Interviewer: The target is a eukaryotic acylphosphatase: MASSELWAIDYEIYGEVQGVFFRKYTEEQGRKLGLVGWVKNTASGTVTGQVQGPKEKVEIMKNWLRSVGSPMSRIDQAVFSNERQITVLEFQSFTTKY

The starting binder is a nanobody of 119 residues: EVQLVESGGGLVQPGRSLTLSCAASGFTESIPIGGWYRQAPGKQRELVAAIDDEDIYYADSVKGRFTISRDNAKNSIYLQMNSLRPEDTALYYCARTGFTYGYPNKRYWGQGTQVTVSS

Predicted complex (target, then binder):
């Protein structure tokens, strides 16, 4: 594992993703992978956030957000944007925003 | 094989109560995570209530009237429906998640139990 490349991405997850503890499980998964960032529900019924960390771990998180999610969720689409290399992590931990 | 059996539906007058039950079999371990969904004719299926190991969710339309609960010894979840209204009329489905040896984490569904609220 190289610590040479840190990445950041924004995400928005569509489907039956609110009311199914999605934010709780996203926070747990992010912390388990050693990633930082945040997650929140939107007024339009989606879940959105940002994740930062080593590129390999960010890719694992993207796959989780696309295909797994919380146990009771149904993910119809995951949209990733603003993917970029960064030089320093911008958050201290992975948190749920309200 | 995994099976979910819903029961407790029926025809009741507005303002009355019903208790729905969902018994699970075929899982290799206790299932802490589940929920109740409903679907009325011509409408999309909606989540009514969900429960996991620590938390409970209710849809706004049922808050204060419905209560979800769990009995792990019976591998069952319940939905207590009080102050029923005609708009609660729907086919109610139980959904459960969990690991059965060799299976991925996914939702399993019952056949549904009809609740009809009519005067």
């Amino acid at each position: 594992m190289a610590s040479s490349e840190l990445w950041a991405i924004d995400y928005e997850i569509y489907g039956e993703v609110q009311g199914v503890f999605f934010r709780k499980y996203t926070e747990e998964q992010g912390r388990k992978l050693g990633l930082v960032g945040w997650v929140k529900n939107t007024a339009s019924g989606t879940v959105t956030g940002q994740v930062q960390g080593p590129k390999e771990k960010v890719e694992i998180m993207k796959n989780w957000l696309r295909s797994v999610g919380s146990p009771m969720s149904r993910i119809d689409q995951a949209v990733f944007s603003n993917e970029r290399q960064i030089t320093v992590l911008e958050f201290q931990s992975f948190t749920t925003k309200y | 094989e995994v099976q979910l059996v819903e029961s407790g539906g029926g025809l009741v007058q507005p303002g009355r109560s019903l208790t729905l039950s969902c018994a699970a079999s075929g899982f290799t371990e206790s299932i802490p995570i589940g929920g109740w969904y409903r679907q009325a004719p011509g409408k999309q299926r909606e989540l009514v209530a969900a429960i996991d190991d620590e938390d409970i969710y209710y849809a706004d339309s049922v808050k204060g009237r419905f209560t979800i609960s769990r009995d792990n010894a019976k591998n069952s979840i319940y939905l207590q429906m009080n102050s029923l209204r005609p708009e609660d009329t729907a086919l109610y489905y139980c959904a459960r998640t969990g690991f059965t040896y060799g299976y991925p984490n996914k939702r399993y569904w019952g056949q549904g139990t009809q609740v009809t609220v009519s005067s």

Where do they meet?

Designer: The nanobody covers two target loops, one carrying G19 and F21, the other P71 and M72. From its CDR2, A50, D52, D55 and Y57 surround F21, while D52, D53 and D55 form salt bridges with K24 on a target helix. I33 in CDR1 and T97 in CDR3 rest against P71 and M72, and N105 in CDR3 meets P71. The binder's R107 pairs with the target's E16, and framework residues Y37 and L47 touch M72 and G19 respectively.

Numbering is sequential along each chain, with no antibody scheme. However plausible, these structures and binding effects are predictions, not measurements.

Interviewer: What does T97G+F99Y, in CDR3, do?

Designer: It scores far above the start and becomes the working design. F99 has no stable contact, whereas Y99 lies against the target's V68. Glycine at 97 gives up most of threonine's contact with P71 and M72, and the binder's I33 now reaches F21 too. Removing a side chain may let the surfaces settle together, but the two changes cannot be credited separately.

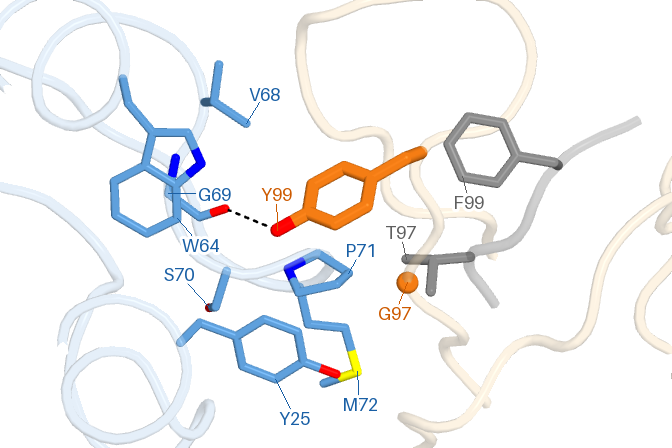
T97G+F99Y near target V68, P71 and M72, with old side chains gray, new ones orange and target residues blue. The close-ups each come from a single predicted structure, whose polar contacts are dashed; the text counts only contacts that most of the models share.

Interviewer: And adding G98Q+N105P in the same loop?

Designer: That comes out ahead, and both changes join the working design. N105, which by now has no lasting contact, gives way to a proline that sits against the target's V68 and P71. The binder's Y99 also gains contact with target Y25, while position 98 only grazes P71 either way. Proline offers a nonpolar ring and restricts the backbone, which could suit this hydrophobic patch, though Q98 may contribute.

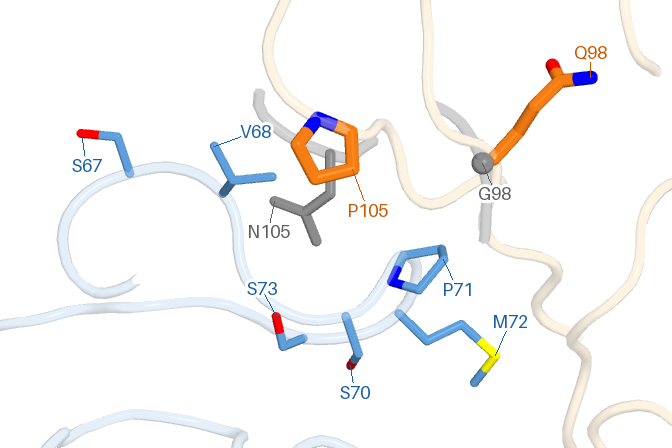
G98Q+N105P beside target V68, S70, P71 and M72.

Interviewer: How about two asparagines, I33N+Y99N, in CDR1 and CDR3?

Designer: The predicted effect is strongly negative, so the working design stands. N33 loses isoleucine's hold on the target's F21, P71 and M72. Y99 touches Y25, V68 and P71 and hydrogen-bonds to the backbone of G69, but N99 merely brushes P71. Small polar amides are probably poor cover for these largely nonpolar surfaces.

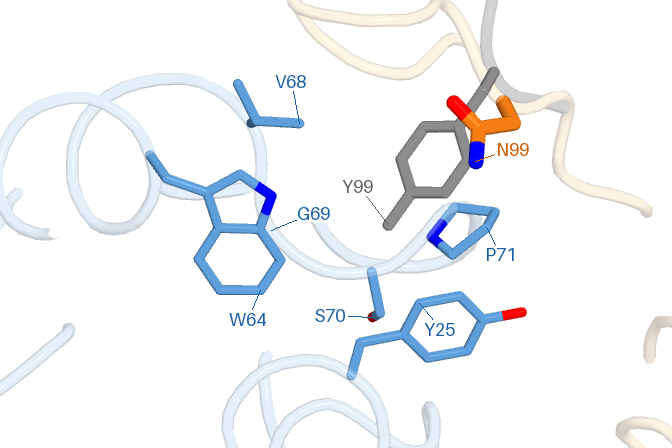
Y99N with target Y25, V68, G69 and P71.

Interviewer: What happens with I51Q+D55P in CDR2?

Designer: It scores below the working design and is dropped. Proline at 55 still meets the target's F21 but cannot replace aspartate's salt bridge to K24. Position 51 hardly reaches F21 in either form. The lost charge pair is a likely cost, although either change might also disturb the loop.

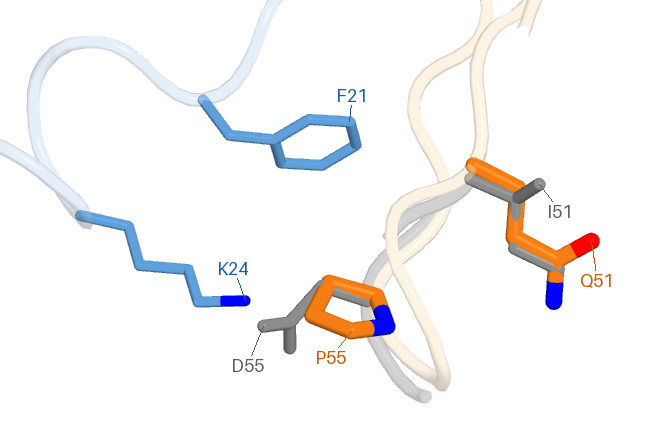
I51Q+D55P near target F21 and K24.

Interviewer: And Q98G+R107I in CDR3?

Designer: That is expected to hurt badly, and is set aside. R107 makes a salt bridge with the target's E16, lies along M72 and hydrogen-bonds to its backbone. Isoleucine keeps only the nonpolar contact with M72, while position 98 stays marginal. Elsewhere, target Y25 gains contact with the binder's I33 and loses it with D52. Arginine's polar interactions seem worth having despite the nearby positive charge of target R74.

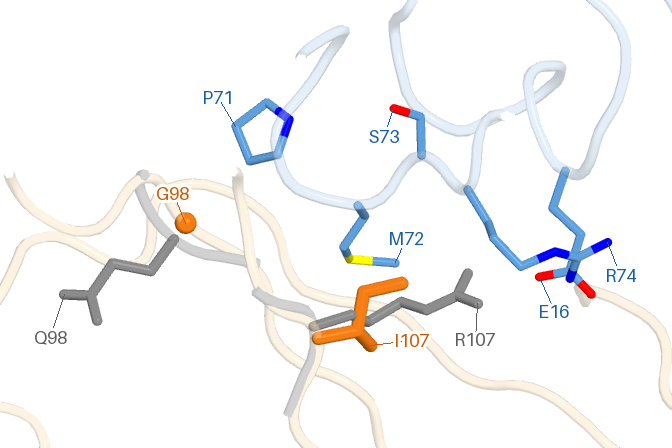
Q98G+R107I with target E16, P71, M72 and R74.

Interviewer: What about aromatic rings in CDR2 and CDR3, with D55Y+G97F?

Designer: The variant comes out far behind and is not kept. It has no reliable predicted placement, so its new contacts are unknown. Tyrosine lacks the charge that D55 offers the target's K24, and phenylalanine may crowd P71 and M72 where glycine takes little room.

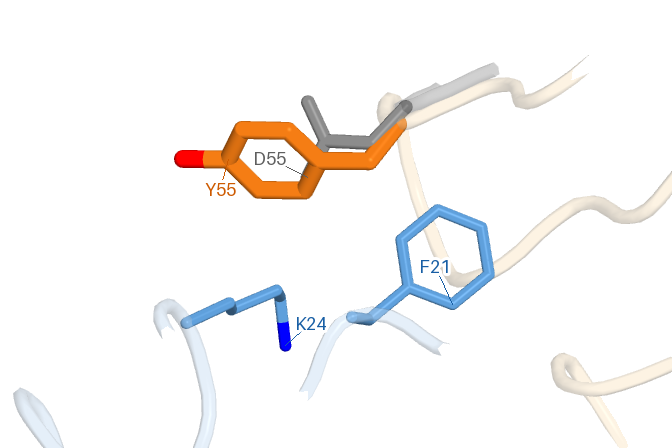
D55Y beside target F21 and K24.

Interviewer: How does Y103F+R107L, in CDR3, fare?

Designer: It is predicted to be harmful, so neither change stays. Position 103 has no persistent target contact with either ring. Leucine at 107 still touches the target's M72 but gives up the backbone hydrogen bond and the E16 salt bridge. Hydrophobic contact alone again seems a poor substitute for arginine.

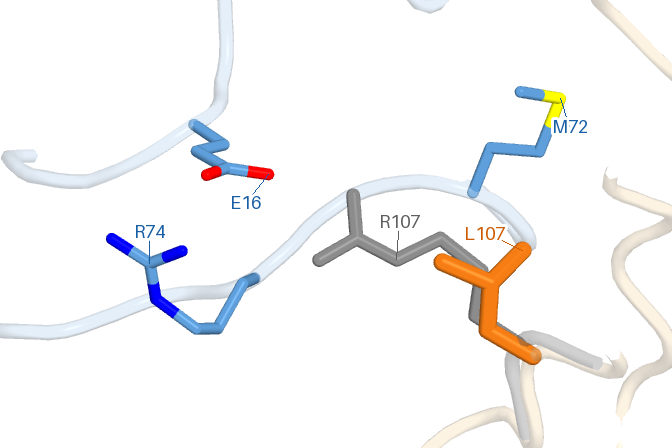
R107L among target E16, M72 and R74.

Interviewer: What of Y57D+R107H, spanning CDR2 and CDR3?

Designer: It scores far below the working design, which remains in place. Y57 covers the target's G19, whereas D57 touches F21 instead. H107 hydrogen-bonds to the backbone of P71, M72 and S73 and lies against M72, S73 and R74, and the binder's R45 is no longer close to R74's like charge. Those look like gains, but losing the E16 salt bridge, the tyrosine over G19, or both may outweigh them.

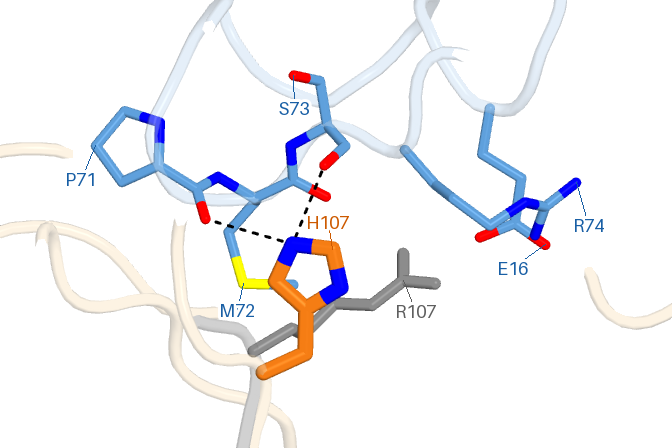
R107H with target E16, P71, M72, S73 and R74.

Interviewer: And D55E+Q98Y, in those same loops?

Designer: The predicted effect is large and negative, and the pair is discarded. E55 keeps the charge and the contact with target F21, yet loses the salt bridge to K24, which pairs with the binder's E54 instead. The binder's D52 also loses its hydrogen bond and contact with target Y25. Y98, like glutamine, only skims P71. The longer acid may rearrange CDR2's polar network, though this variant does not isolate it.

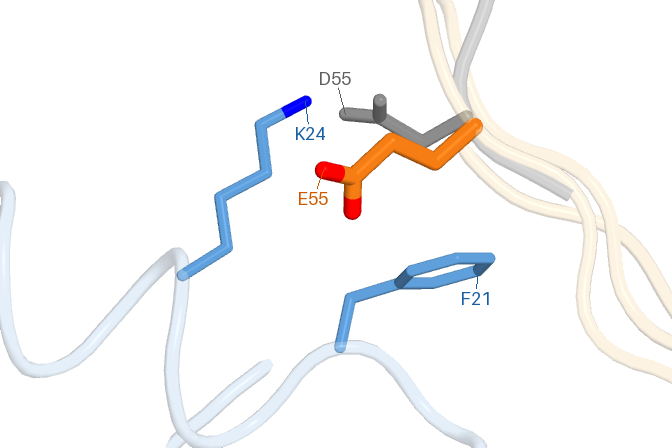
D55E near target F21 and K24.

Interviewer: What comes of I33W+R96A, in CDR1 and at the base of CDR3?

Designer: It falls far behind in the prediction and is left out. No dependable arrangement of the complex emerges. I33 fits between the target's F21, P71 and M72, where tryptophan may be too bulky. R96 scarcely reaches M72, so any cost of removing it could lie in the nanobody's own structure.

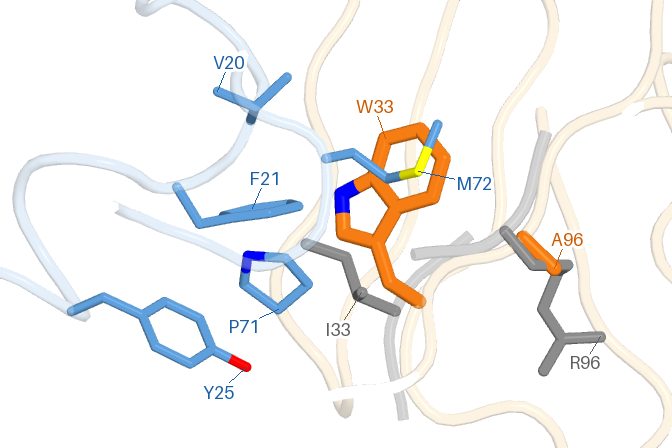
I33W+R96A with target F21, Y25, P71 and M72.

Interviewer: How about A50E+D52F in CDR2?

Designer: That is predicted to be very harmful and is not adopted. Its docking is uncertain, so only the old contacts offer clues. A50 sits against the target's F21, where glutamate would probably bury a charge. Phenylalanine at 52 can reproduce neither aspartate's salt bridge to K24 nor its hydrogen bond to Y25.

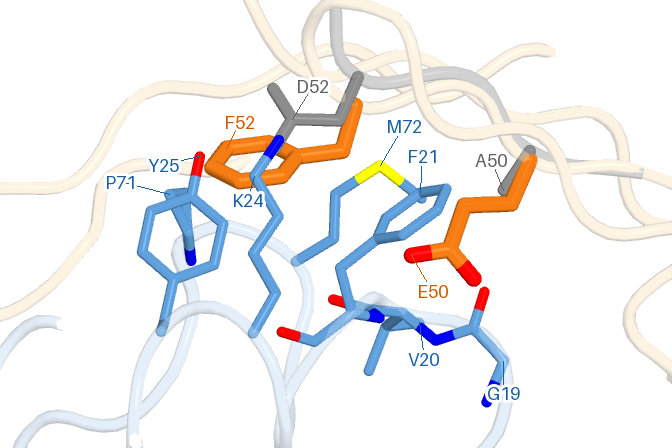
A50E+D52F laid onto the working design's pose, near target F21, K24 and Y25.

Interviewer: And Q98Y+R107E in CDR3?

Designer: It scores far below the working design and is dropped, with no trustworthy binding geometry. Glutamate at 107 might complement the target's R74, but it would also face E16 with a like charge, replacing a salt bridge with possible repulsion. Q98's faint contact with P71 says little about tyrosine's share.

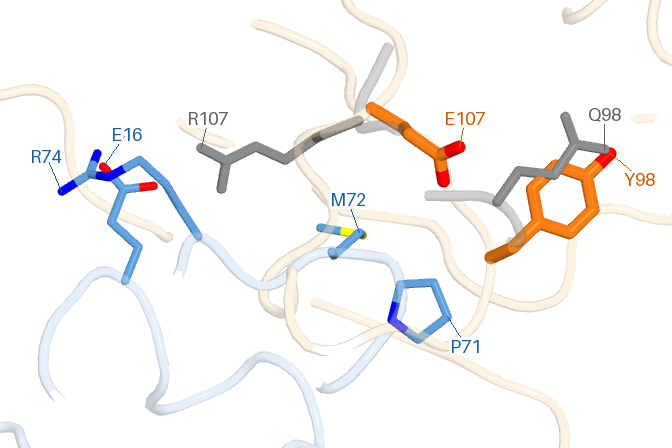
Q98Y+R107E laid onto the working design's pose, beside target E16, P71, M72 and R74.

Interviewer: What about the CDR3 neighbours, K106R+R107F?

Designer: They are expected to hurt greatly and are not carried forward. The complex is too uncertain to assign new contacts. K106 only brushes the target's P71, and arginine preserves its charge. Suspicion therefore falls more on F107, whose ring cannot pair with E16 or donate a hydrogen bond to M72.

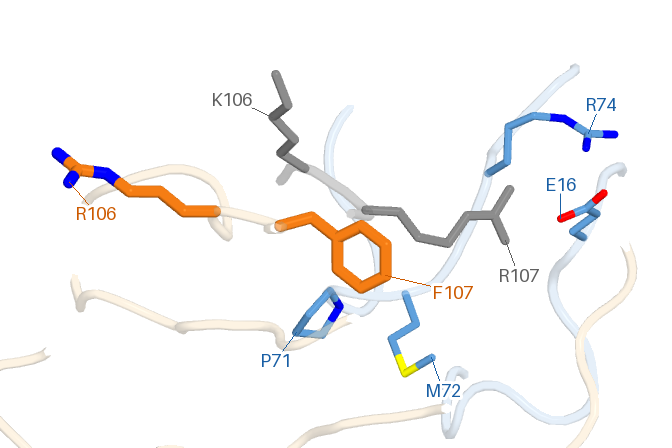
K106R+R107F near target E16, P71, M72 and R74.

Interviewer: How does A50R+R96M, in CDR2 and CDR3, compare?

Designer: It comes out far behind, leaving the working design unchanged. The nanobody finds no convincing position. A long, charged arginine may not fit where alanine meets the target's F21, and methionine at 96 could have indirect effects that the contacts do not reveal.

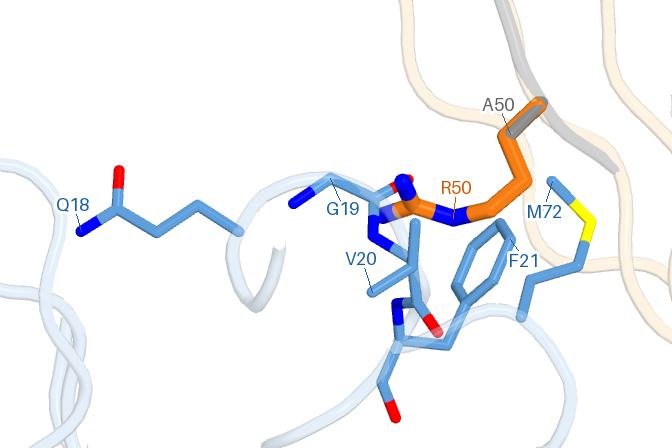
A50R laid onto the working design's pose, with target G19, V20, F21 and M72.

Interviewer: And R96M+G97Y, together at the base of CDR3?

Designer: The predicted effect is strongly negative, so both are rejected. The original residues make only glancing target contacts, and the variant cannot be placed with confidence. As with phenylalanine, a ring at 97 may take up room needed by the target's P71 and M72, or alter a loop shape that glycine permits.

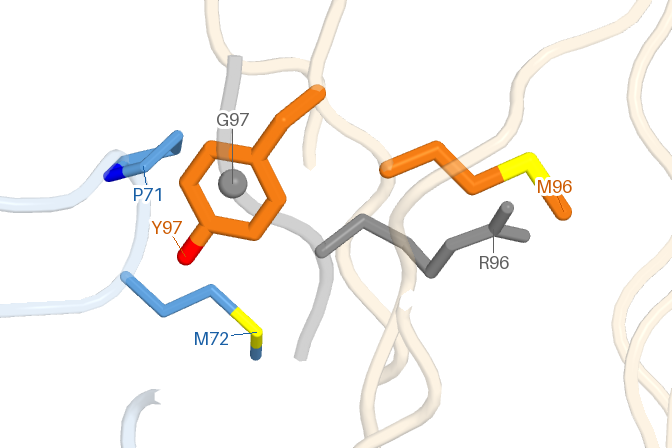
R96M+G97Y beside target P71 and M72.

Interviewer: What does I33F+Y99T do across CDR1 and CDR3?

Designer: It is predicted to be very harmful and is set aside, without a credible model of its contacts. Threonine is probably too short to span the target's Y25, V68 and P71 as tyrosine does. Phenylalanine keeps position 33 hydrophobic, but a flat ring may fit differently from a branched chain.

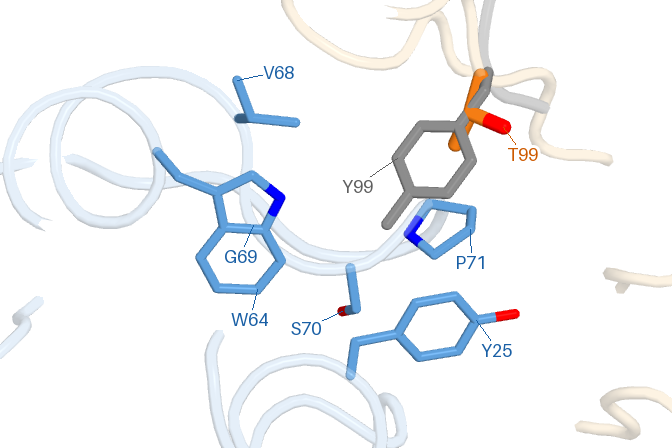
Y99T with target Y25, V68, G69 and P71.

Interviewer: And A50W+Y99I, in CDR2 and CDR3?

Designer: That scores far below the working design and is not retained. Its placement is unresolved. Tryptophan at 50 may collide with the target's F21; with glutamate and arginine also appearing in losing variants, size is a plausible common cause. Isoleucine at 99 lacks tyrosine's reach and hydroxyl group.

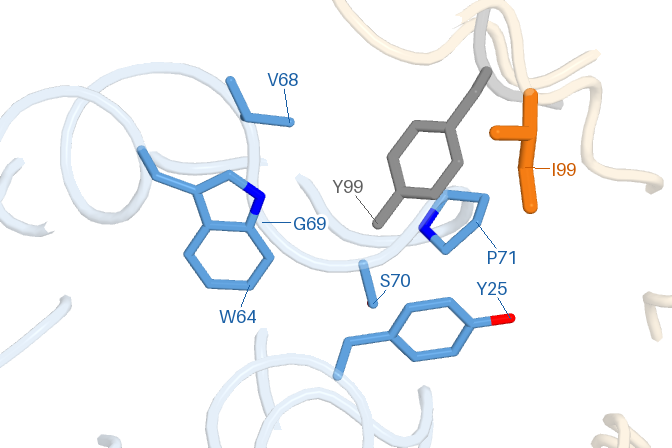
Y99I laid onto the working design's pose, near target Y25, V68, G69 and P71.

Interviewer: What about I33L+P105M, in CDR1 and CDR3?

Designer: It is expected to hurt severely, so the working design holds. Both changes preserve nonpolar character, yet no reliable complex results. Leucine branches differently and may fit the target's F21, P71 and M72 less well, while methionine replaces the rigid ring beside V68 and P71 with a flexible chain. Either could be responsible.

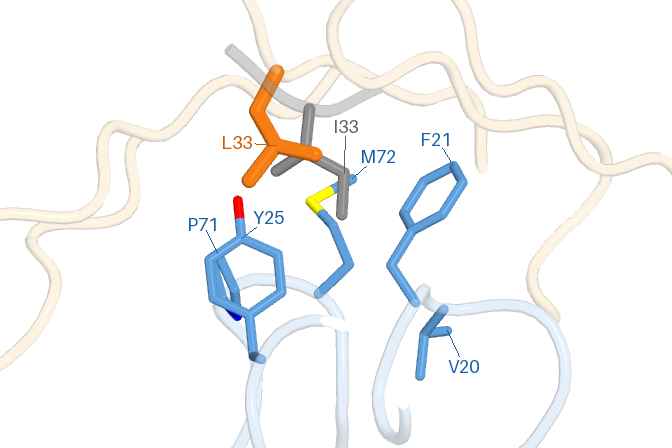
I33L among target F21, Y25, P71 and M72.

Interviewer: Which design is best overall?

Designer: The one carrying T97G+G98Q+F99Y+N105P. It scores far above the start, and its predicted interface is moderately confident. Its sequence is: EVQLVESGGGLVQPGRSLTLSCAASGFTESIPIGGWYRQAPGKQRELVAAIDDEDIYYADSVKGRFTISRDNAKNSIYLQMNSLRPEDTALYYCARGQYTYGYPPKRYWGQGTQVTVSS

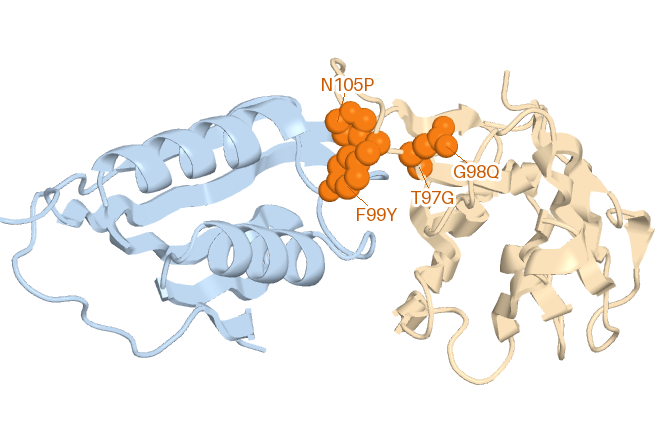
The final complex, with the target pale blue, the binder pale orange and side chains that differ from the start as orange spheres.

Interviewer: So what does this target want from a binder?

Designer: The predictions favor closely fitted nonpolar contacts flanked by charge pairs. On the binder, that means isoleucine at 33 between the target's F21, P71 and M72, tyrosine at 99 across Y25, V68 and P71 with a hydrogen bond to G69, and proline at 105 against V68 and P71. The binder's Y37 adds cover for M72, as L47 and Y57 do for G19. At the flanks, they favor aspartates at 52, 53 and 55 around the target's K24, and arginine at 107 to reach both E16 and the M72 backbone.

They disfavor bulk at binder positions 50 and 97, shorter side chains at 99, and replacing R107, D52 or D55. Even conservative swaps at 33 and 55 appear in variants that fall far behind. Because every variant pairs two changes, these preferences for single positions remain inferences.